# Shaping a nanobody against the Doc toxin

The target is Doc (death on curing), a toxin protein from Actinomycetes. The sequence used here may represent just one domain of it.

Target sequence: MTYLIVLGGDAEDDIVGILEWSVNHFGSSVRDGYLALIEAVLARIADDPELPGSRDRDDLGLGLRTVHLRTGRDEVSPAVRRIANPRHFVVYRQVDEVIEVVRLLHDAMHIPARRILE

Starting nanobody: EVQLVESGGRLVRTGGSLRLSCAASGFTSNDYIIGWFRQAPGKEREVVAAIKWSTGITWHADFVKGRFTISRDNAKNTVYLQMNSLKPEDTAVYYCAAIPYDPDDRLVVYWGQGTQVTVSS

Modelled complex:
């Protein structure tokens, strides 16, 4: 693992919101599964920020990349609930050996680049 | 201007211990992350451990868990890396880096000049 992951404040809030919604509507096993999935995807980004399934998203903001949480489903321990159809992608950017996670956004959202960086 | 000065790197034997120091100055905010990175000859620079200055929350790479511990001394504006059970593969130049935490600003990484750690068999 070469890169340091830094969660931006908006990304921290996004994660909390996803986990709270999951537990309130589906219970703690789904929340734990979502958390494990998020952690697995972040670990993959920290190993290679240009991992398969990731994309350059300069249209969303200079230097931004995205990767969908579904790309990490097979990296999660079988001891936790599998999330069959995750609905979020990770927005991140890299400077040197540091990766800032900017947002975790629902895949149905169509957001102009200026709004992602606000 | 942010300045970082590493010290404490030296030659140690396999199984030995060493503590690195990173003296930090010039921060305009109390909210930053300080990390230890290392670069062995011919390899990419890689993260070893990090600490969020404001909270003291730490992170350690899996390859050093149980052996290395990052810590801070707020009074001295200094971050430490305690390295125990050293192995020859820990031989590298160790760098301190600072990442000011401001979600509205461009991400910037400030680097120290590095301190050499050599672990002999």
């Amino acid at each position: 693992m070469t890169y340091l992951i830094v969660l931006g404040g908006d990304a921290e809030d996004d994660i909390v919101g996803i986990l709270e919604w999951s537990v309130n509507h589906f219970g703690s096993s789904v929340r734990d599964g979502y958390l494990a999935l998020i952690e697995a995807v972040l670990a993959r980004i920290a190993d290679d920020p240009e991992l398969p399934g990731s994309r350059d998203r300069d249209d969303l903001g200079l230097g931004l990349r995205t990767v969908h949480l579904r790309t990490g489903r097979d990296e999660v321990s079988p001891a936790v609930r599998r999330i069959a159809n995750p609905r979020h992608f990770v927005v991140y950017r890299q400077v040197d050996e540091v990766i800032e996670v900017v947002r975790l956004l629902h895949d149905a959202m169509h957001i102009p680049a200026r709004r992602i960086l606000e | 201007e942010v300045q970082l000065v590493e010290s404490g790197g030296r030659l140690v034997r396999t199984g030995g211990s060493l503590r690195l120091s990173c003296a930090a100055s010039g921060f305009t905010s109390n909210d930053y992350i300080i990390g230890w990175f290392r670069q062995a000859p011919g390899k990419e620079r890689e993260v070893v451990a990090a600490i969020k200055w404001s909270t003291g929350i730490t992170w350690h790479a899996d390859f050093v868990k149980g052996r290395f511990t990052i810590s801070r001394d707020n009074a001295k504006n200094t971050v430490y890396l305690q390295m125990n059970s050293l192995k020859p593969e820990d031989t590298a130049v160790y760098y301190c880096a600072a990442i000011p935490y401001d979600p509205d600003d461009r991400l910037v990484v400030y680097w120290g000049q590095g301190t050499q750690v050599t672990v002999s068999s």

The site is built mainly from strands and loops, in target segments Met1 to Gly8 and Arg93 to Glu100, with target Glu12 on a nearby helix. Numbering runs sequentially along each chain and follows no antibody scheme.

At the start, binder Ile33, Phe37, Val47, Ala50 and Trp59 cover the first segment, and Val47 forms a hydrogen bond with target Thr2, backbone to backbone. Binder Ile99, Leu107 and Val109, in the CDR3 loop, cover target Val95 and Val98. From the binder's framework, Arg45 makes a salt bridge with target Glu97, and Trp111 a hydrogen bond with target Asp96.

Each step edits the parent, meaning the best design so far. All structures and binding effects are predictions, so experiments might tell a different story.

## CDR3 and its neighbouring loops

Step 1 combines N30D with D105G, and predicted affinity rises. Binder position 30, in CDR1, has no lasting contact with the target as either residue. In CDR3, Asp105 only grazes target Arg93, whereas Gly105 makes a backbone hydrogen bond to it. Glycine may let the loop adopt a shape that other residues resist, although this step cannot divide the credit. Both edits are carried forward.

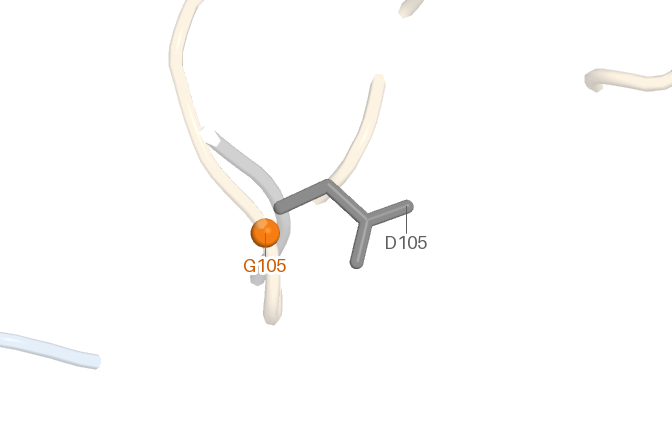
D105G, with no target residue near enough to draw; close-ups show the old side chain in gray, the new in orange and target residues in blue. These views use one predicted model apiece and draw its polar contacts as dashes; the text follows the consensus of the predictions, so the two can differ.

Step 2, P103R with V109L, comes out behind in the prediction. Binder position 103 holds no steady contact either way. Binder Leu109 keeps valine's contacts with target Val95 and Val98 and adds target Asp96. Elsewhere some packing is gained, but binder Phe37 leaves target Leu4, binder Ile99 leaves target Val98, and the backbone bond to target Thr2 disappears. The longer leucine may shift the nanobody's seating, though losing the proline could also matter.

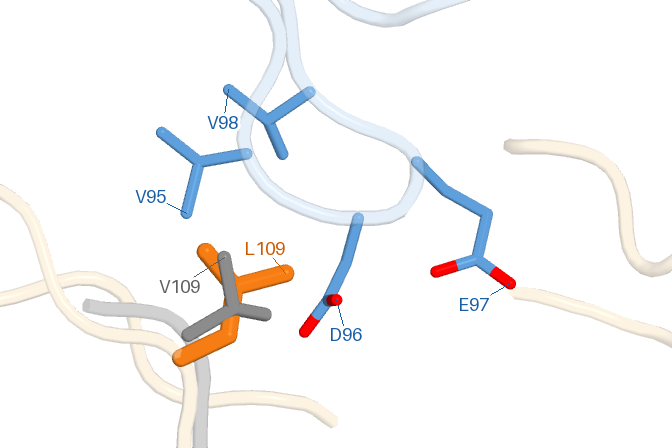
V109L beside target Val95, Asp96, Glu97 and Val98.

In step 3, K52A and V109I send computed binding sharply down. In the parent, Lys52 of CDR2 forms a salt bridge with target Glu12, and binder Val109 rests on target Val95 and Val98. Alanine cannot supply that charge, and isoleucine needs more room. The variant cannot be placed reliably on the target, so its contacts are unknown.

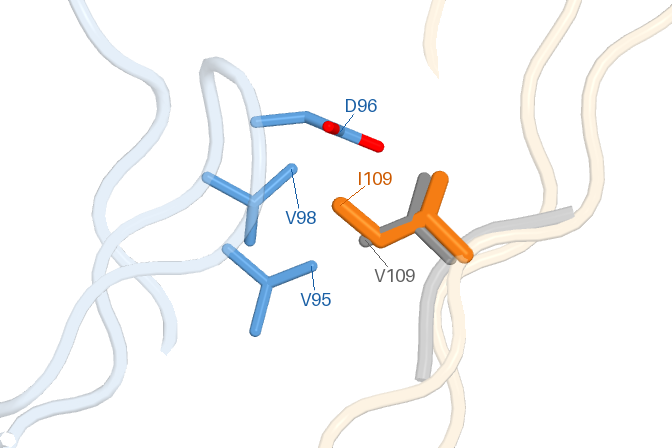
V109I overlaid on the parent's pose, with target Val95, Asp96 and Val98.

Step 4 makes I57V alone, which is inferior by the score. This CDR2 position has no stable target contact before or after, so the contacts do not explain the loss.

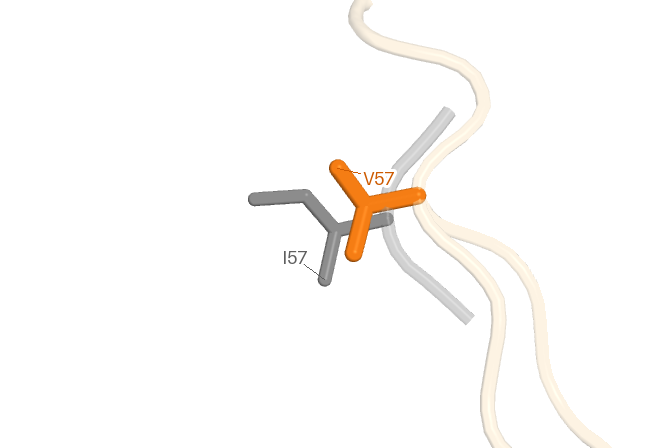
I57V, with no target residue close enough to show.

## CDR3 along the target strands

With G105L in step 5, predicted affinity falls steeply. Binder Leu105 merely brushes target Arg93, where glycine makes a backbone hydrogen bond, and binder Val47 loses its bond to target Thr2. A side chain here may reshape the loop enough to disturb the framework's contacts too.

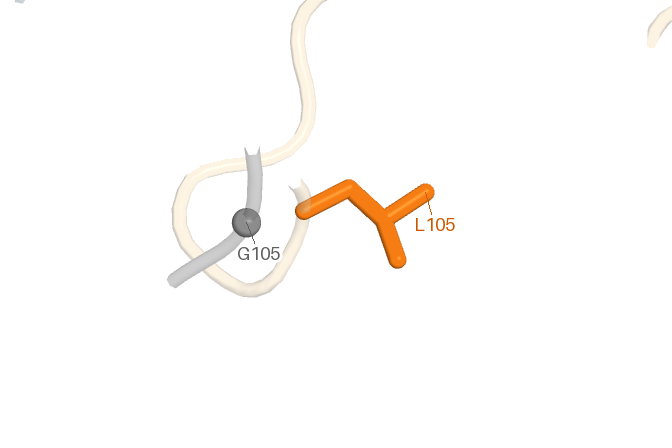
G105L, with no target residue in drawing range.

Step 6 pairs G105V with L107P and comes out far behind in the prediction. The parent's Leu107 lies across target Arg93, Gln94, Val95 and Glu100, while its Gly105 bonds to that same arginine. No dependable pose emerges for the variant. Valine and proline both restrict the backbone, so either could keep CDR3 from fitting.

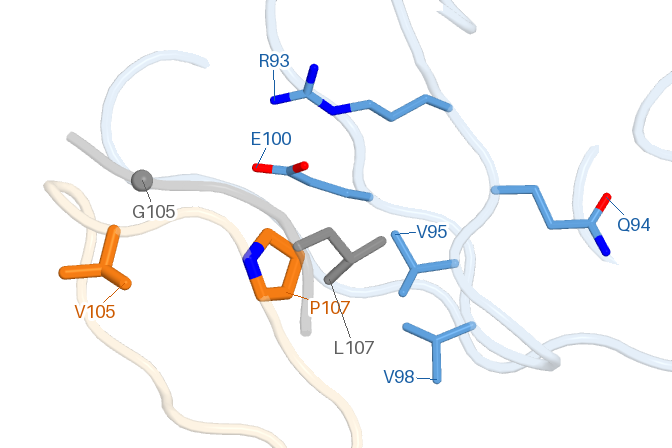
L107P and G105V with target Arg93, Gln94, Val95, Val98 and Glu100.

Step 7 isolates V109I, and computed binding goes down by a large margin. Binder Ile109 still touches target Val95 and Val98. However, binder Leu107 trades target Arg93 and Gln94 for Val98, and the backbone bond to target Thr2 is lost. The space seems sized for valine, with one extra carbon enough to displace its neighbours. This edit could therefore account for step 3 without any help from K52A.

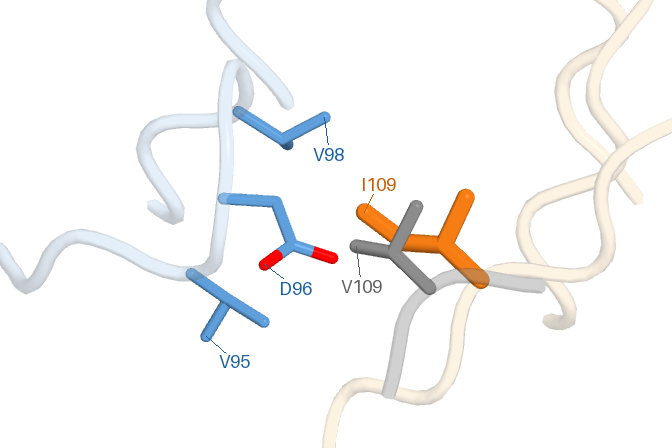
V109I next to target Val95, Asp96 and Val98.

R106K and L107G, in step 8, give a design that is greatly inferior by the score. Binder Arg106 only skims target Arg93 in the parent, and lysine preserves its charge. Glycine at 107 removes a whole side chain that lies against the target strands. That makes L107G the likelier cause, but the edits are not separated and the variant's placement is uncertain.

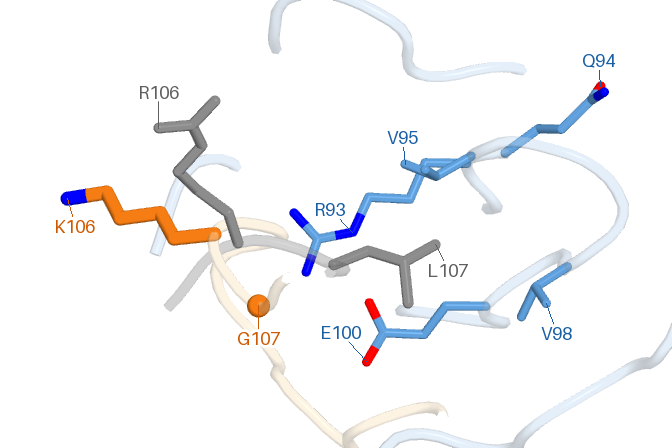
L107G and R106K overlaid on the parent's pose, with target Arg93, Gln94, Val95, Val98 and Glu100.

Step 9 introduces Y101G and R106N, and predicted affinity falls. Binder position 101 exchanges a faint contact with target Gly9 for faint ones with target Val6 and Leu7, while binder Asn106 has no steady partner. Binder Pro103 now meets target Glu100, and binder Leu107 gives up target Gln94 and Glu100 for Val98. The salt bridge to target Glu12 also goes. Residues with little direct contact may thus help position others.

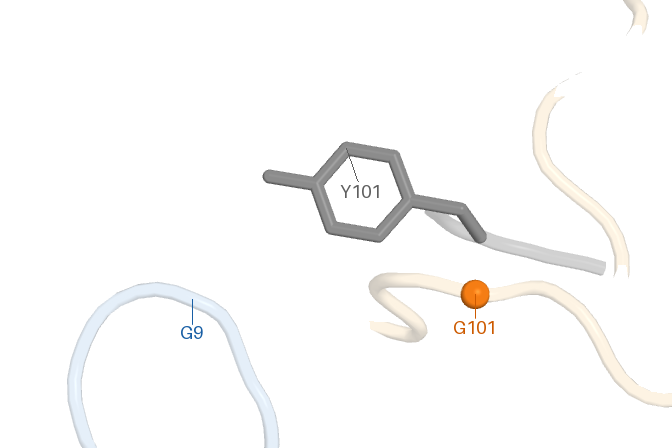
Y101G near target Gly9.

In step 10, L107F comes out behind in the prediction. Binder Phe107 retains all of leucine's partners and also reaches target Val98 and Ile99. Wider contact is no guarantee of a better fit: the rigid ring may suit this partly polar surface less well, though the contacts show no clear penalty.

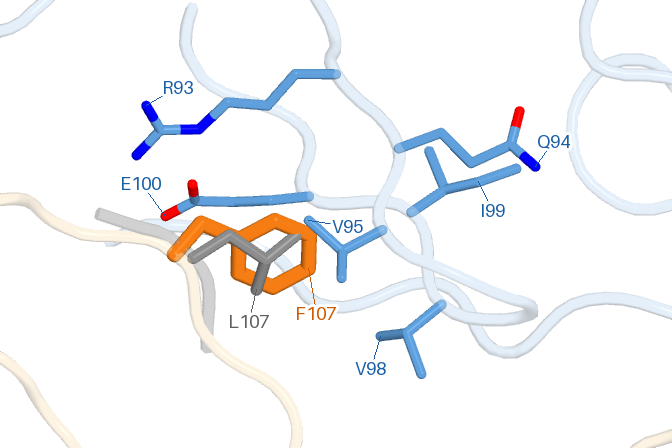
L107F against target Arg93, Gln94, Val95, Val98, Ile99 and Glu100.

## CDR2 and the middle of CDR3

Step 11 brings A50I and Y101H together, and computed binding drops a long way. The parent's small Ala50 sits against target Leu4, while its Tyr101 just reaches target Gly9. Isoleucine could crowd that leucine, but with paired edits and no trustworthy pose, this remains a guess.

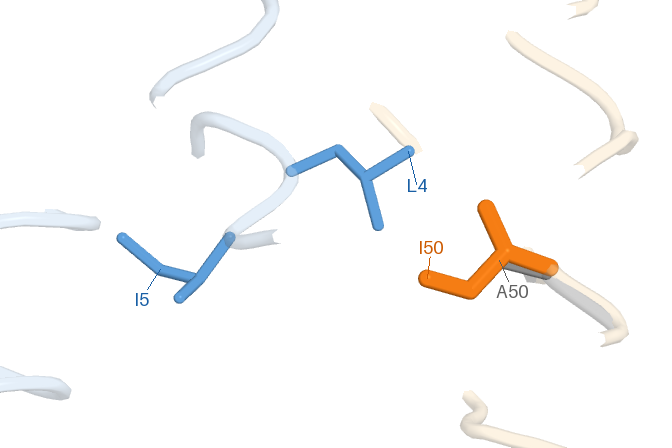
A50I overlaid on the parent's pose, with target Leu4 and Ile5.

In step 12, I57V with R106E leaves predicted affinity about level, and the parent is kept. Binder Val57 still has no steady contact, and binder Glu106 touches target Arg93 as lightly as arginine does. Since I57V alone is unfavorable, a negative charge near the target's arginine may compensate here, although no salt bridge appears.

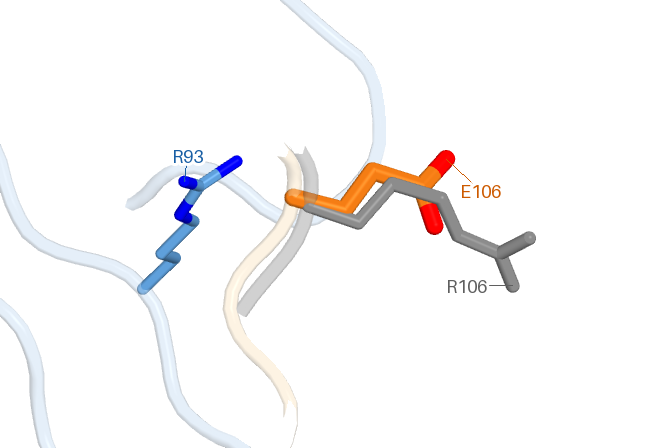
R106E beside target Arg93.

Step 13 tries G105Y, which is inferior by the score. The backbone hydrogen bond to target Arg93 gives way to a glancing contact. Aspartate, leucine and tyrosine differ widely in chemistry, yet all lack this bond, suggesting that glycine's small size or flexibility is what counts.

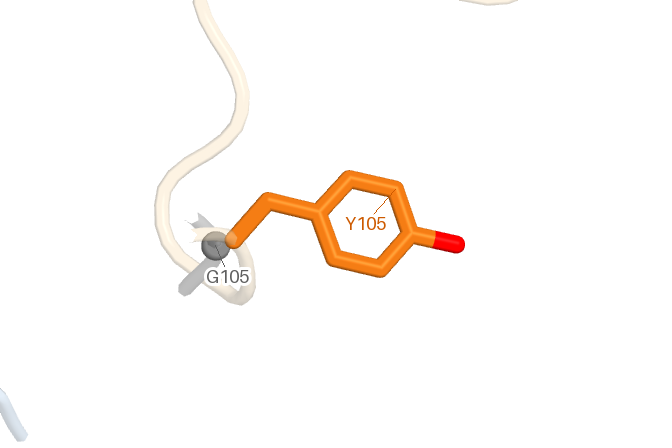
G105Y, with no target residue near enough to appear.

With S54G in step 14, computed binding goes up. Neither residue at this CDR2 position holds a target contact, and the changes appear in CDR3. Binder Tyr101 gains a hydrogen bond to target Glu100, and binder Leu107 leaves target Arg93 and Gln94 while gaining Val6. Binder Gly105 loses its bond to target Arg93, and binder Arg106 approaches that like-charged residue. The effect is presumably indirect, perhaps a more flexible CDR2 letting the nanobody settle differently. S54G joins the parent.

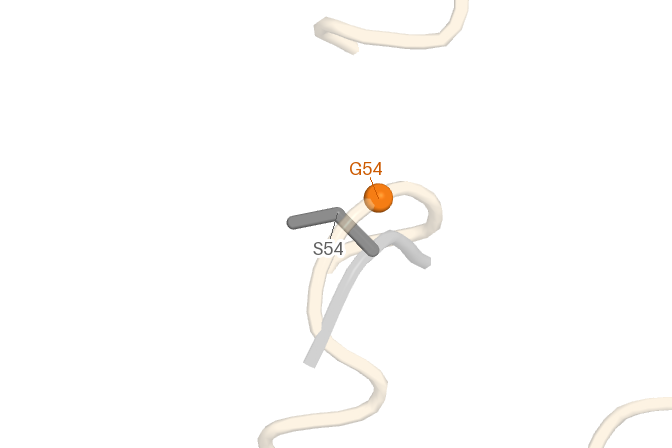
S54G, with no target residue within drawing distance.

## CDR2 and CDR3 across both target segments

Step 15 applies I57T to the new parent and comes out far behind in the prediction. Binder Ile57 has no regular target contact, and the variant has no reliable pose. As both valine and threonine do worse, isoleucine's hydrophobic bulk may support CDR2 itself.

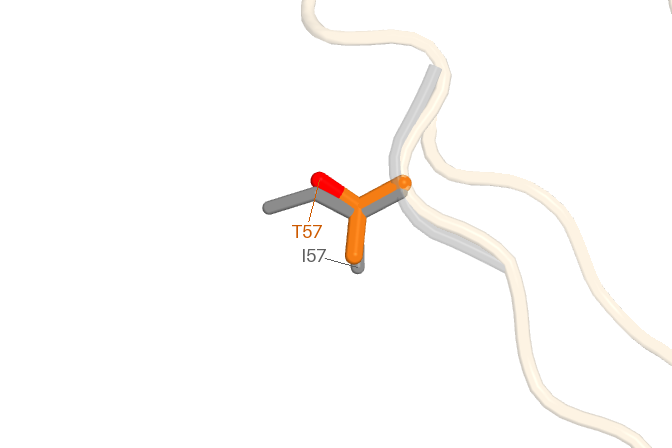
I57T overlaid on the parent's pose, with no target residue close enough to draw.

Step 16 combines Y101L and V109I, and predicted affinity falls sharply. Lacking tyrosine's hydroxyl, binder Leu101 loses the hydrogen bond to target Glu100 and only grazes target Val6. Binder Ile109 stays on target Val95 and Val98, binder Leu107 moves from target Val6 to Val95, and binder Arg106 no longer crowds target Arg93. V109I is already costly alone in step 7, so the share due to Y101L is unclear.

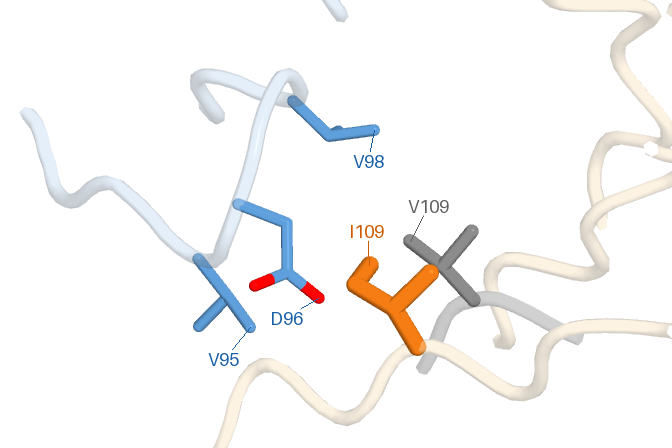
V109I among target Val95, Asp96 and Val98.

W59A with R106E, in step 17, is far inferior by the score. In the parent, binder Trp59 lies against target Met1, and binder Arg106 is near target Arg93. Removing the large ring plausibly costs hydrophobic packing, but the variant's pose is too uncertain to confirm this, and the charge reversal may contribute.

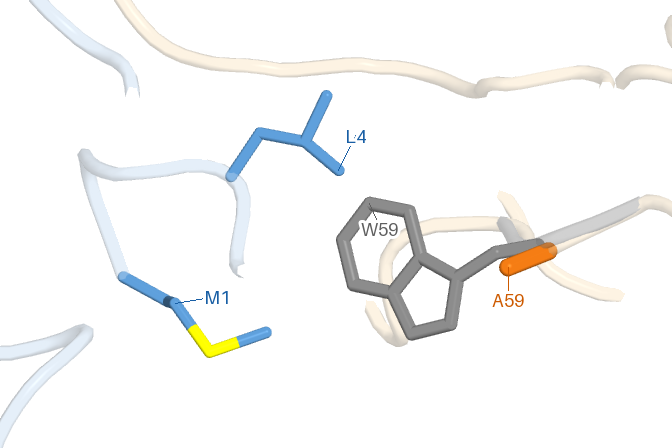
W59A overlaid on the parent's pose, with target Met1 and Leu4.

Step 18 makes R106E by itself, and computed binding goes down. The like-charge pairing is gone, yet binder Glu106 hardly reaches target Arg93. Binder Gly105 regains its bond to that arginine, and binder Leu107 returns to target Gln94 and Val95 at the expense of Val6. Binder Tyr101 loses its bond to target Glu100. The edit seems to undo much of the arrangement gained with S54G, which may explain why it fares differently in step 12.

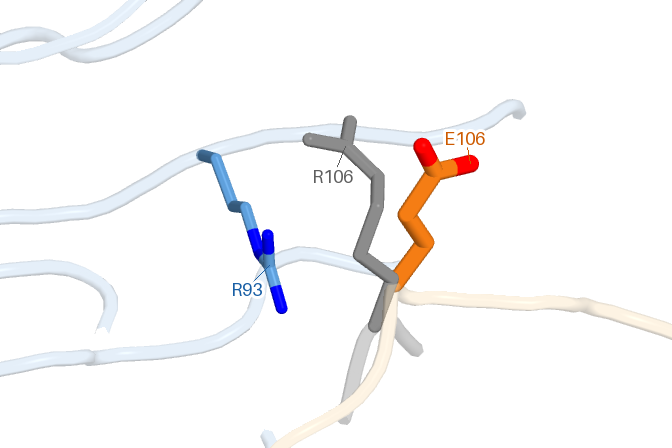
R106E with target Arg93.

## The whole interface

The best design is that of step 14, carrying N30D, S54G and D105G. It comes out far ahead of the starting nanobody in the prediction.

Final sequence: EVQLVESGGRLVRTGGSLRLSCAASGFTSDDYIIGWFRQAPGKEREVVAAIKWGTGITWHADFVKGRFTISRDNAKNTVYLQMNSLKPEDTAVYYCAAIPYDPDGRLVVYWGQGTQVTVSS

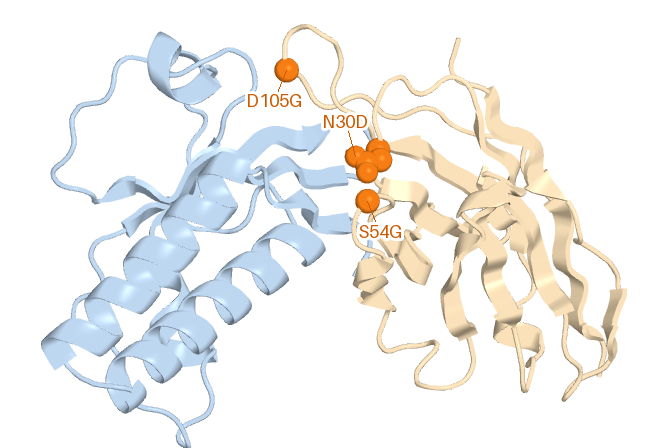
The final complex, with the target in pale blue, the binder in pale orange and side chains that differ from the start as orange spheres.

The predictions favor closely fitted hydrophobic packing. Binder Ile33, Phe37, Val47, Ala50 and Trp59 cover the target's N-terminal segment, while binder Ile99, Leu107 and Val109 cover target Val6, Val95 and Val98. Single edits support valine at binder position 109 and leucine at 107. The case for a small residue at 50 and a large aromatic at 59 rests only on paired edits.

Around this core, the favored design meets the target's acidic residues with positive charges or hydrogen-bond donors: binder Arg45, Lys52, Tyr101 and Trp111 pair with target Glu97, Glu12, Glu100 and Asp96, respectively. It also keeps the backbone bond between binder Val47 and target Thr2, which several poorer variants lose.

Within the binder's loops, the predictions favor glycine at 54 and 105 and isoleucine at 57, probably for reasons of loop shape. They disfavor extra bulk at 105, 107 and 109, a smaller or more polar residue at 57, and, once Gly54 is present, glutamate at 106, however attractive that charge looks beside target Arg93.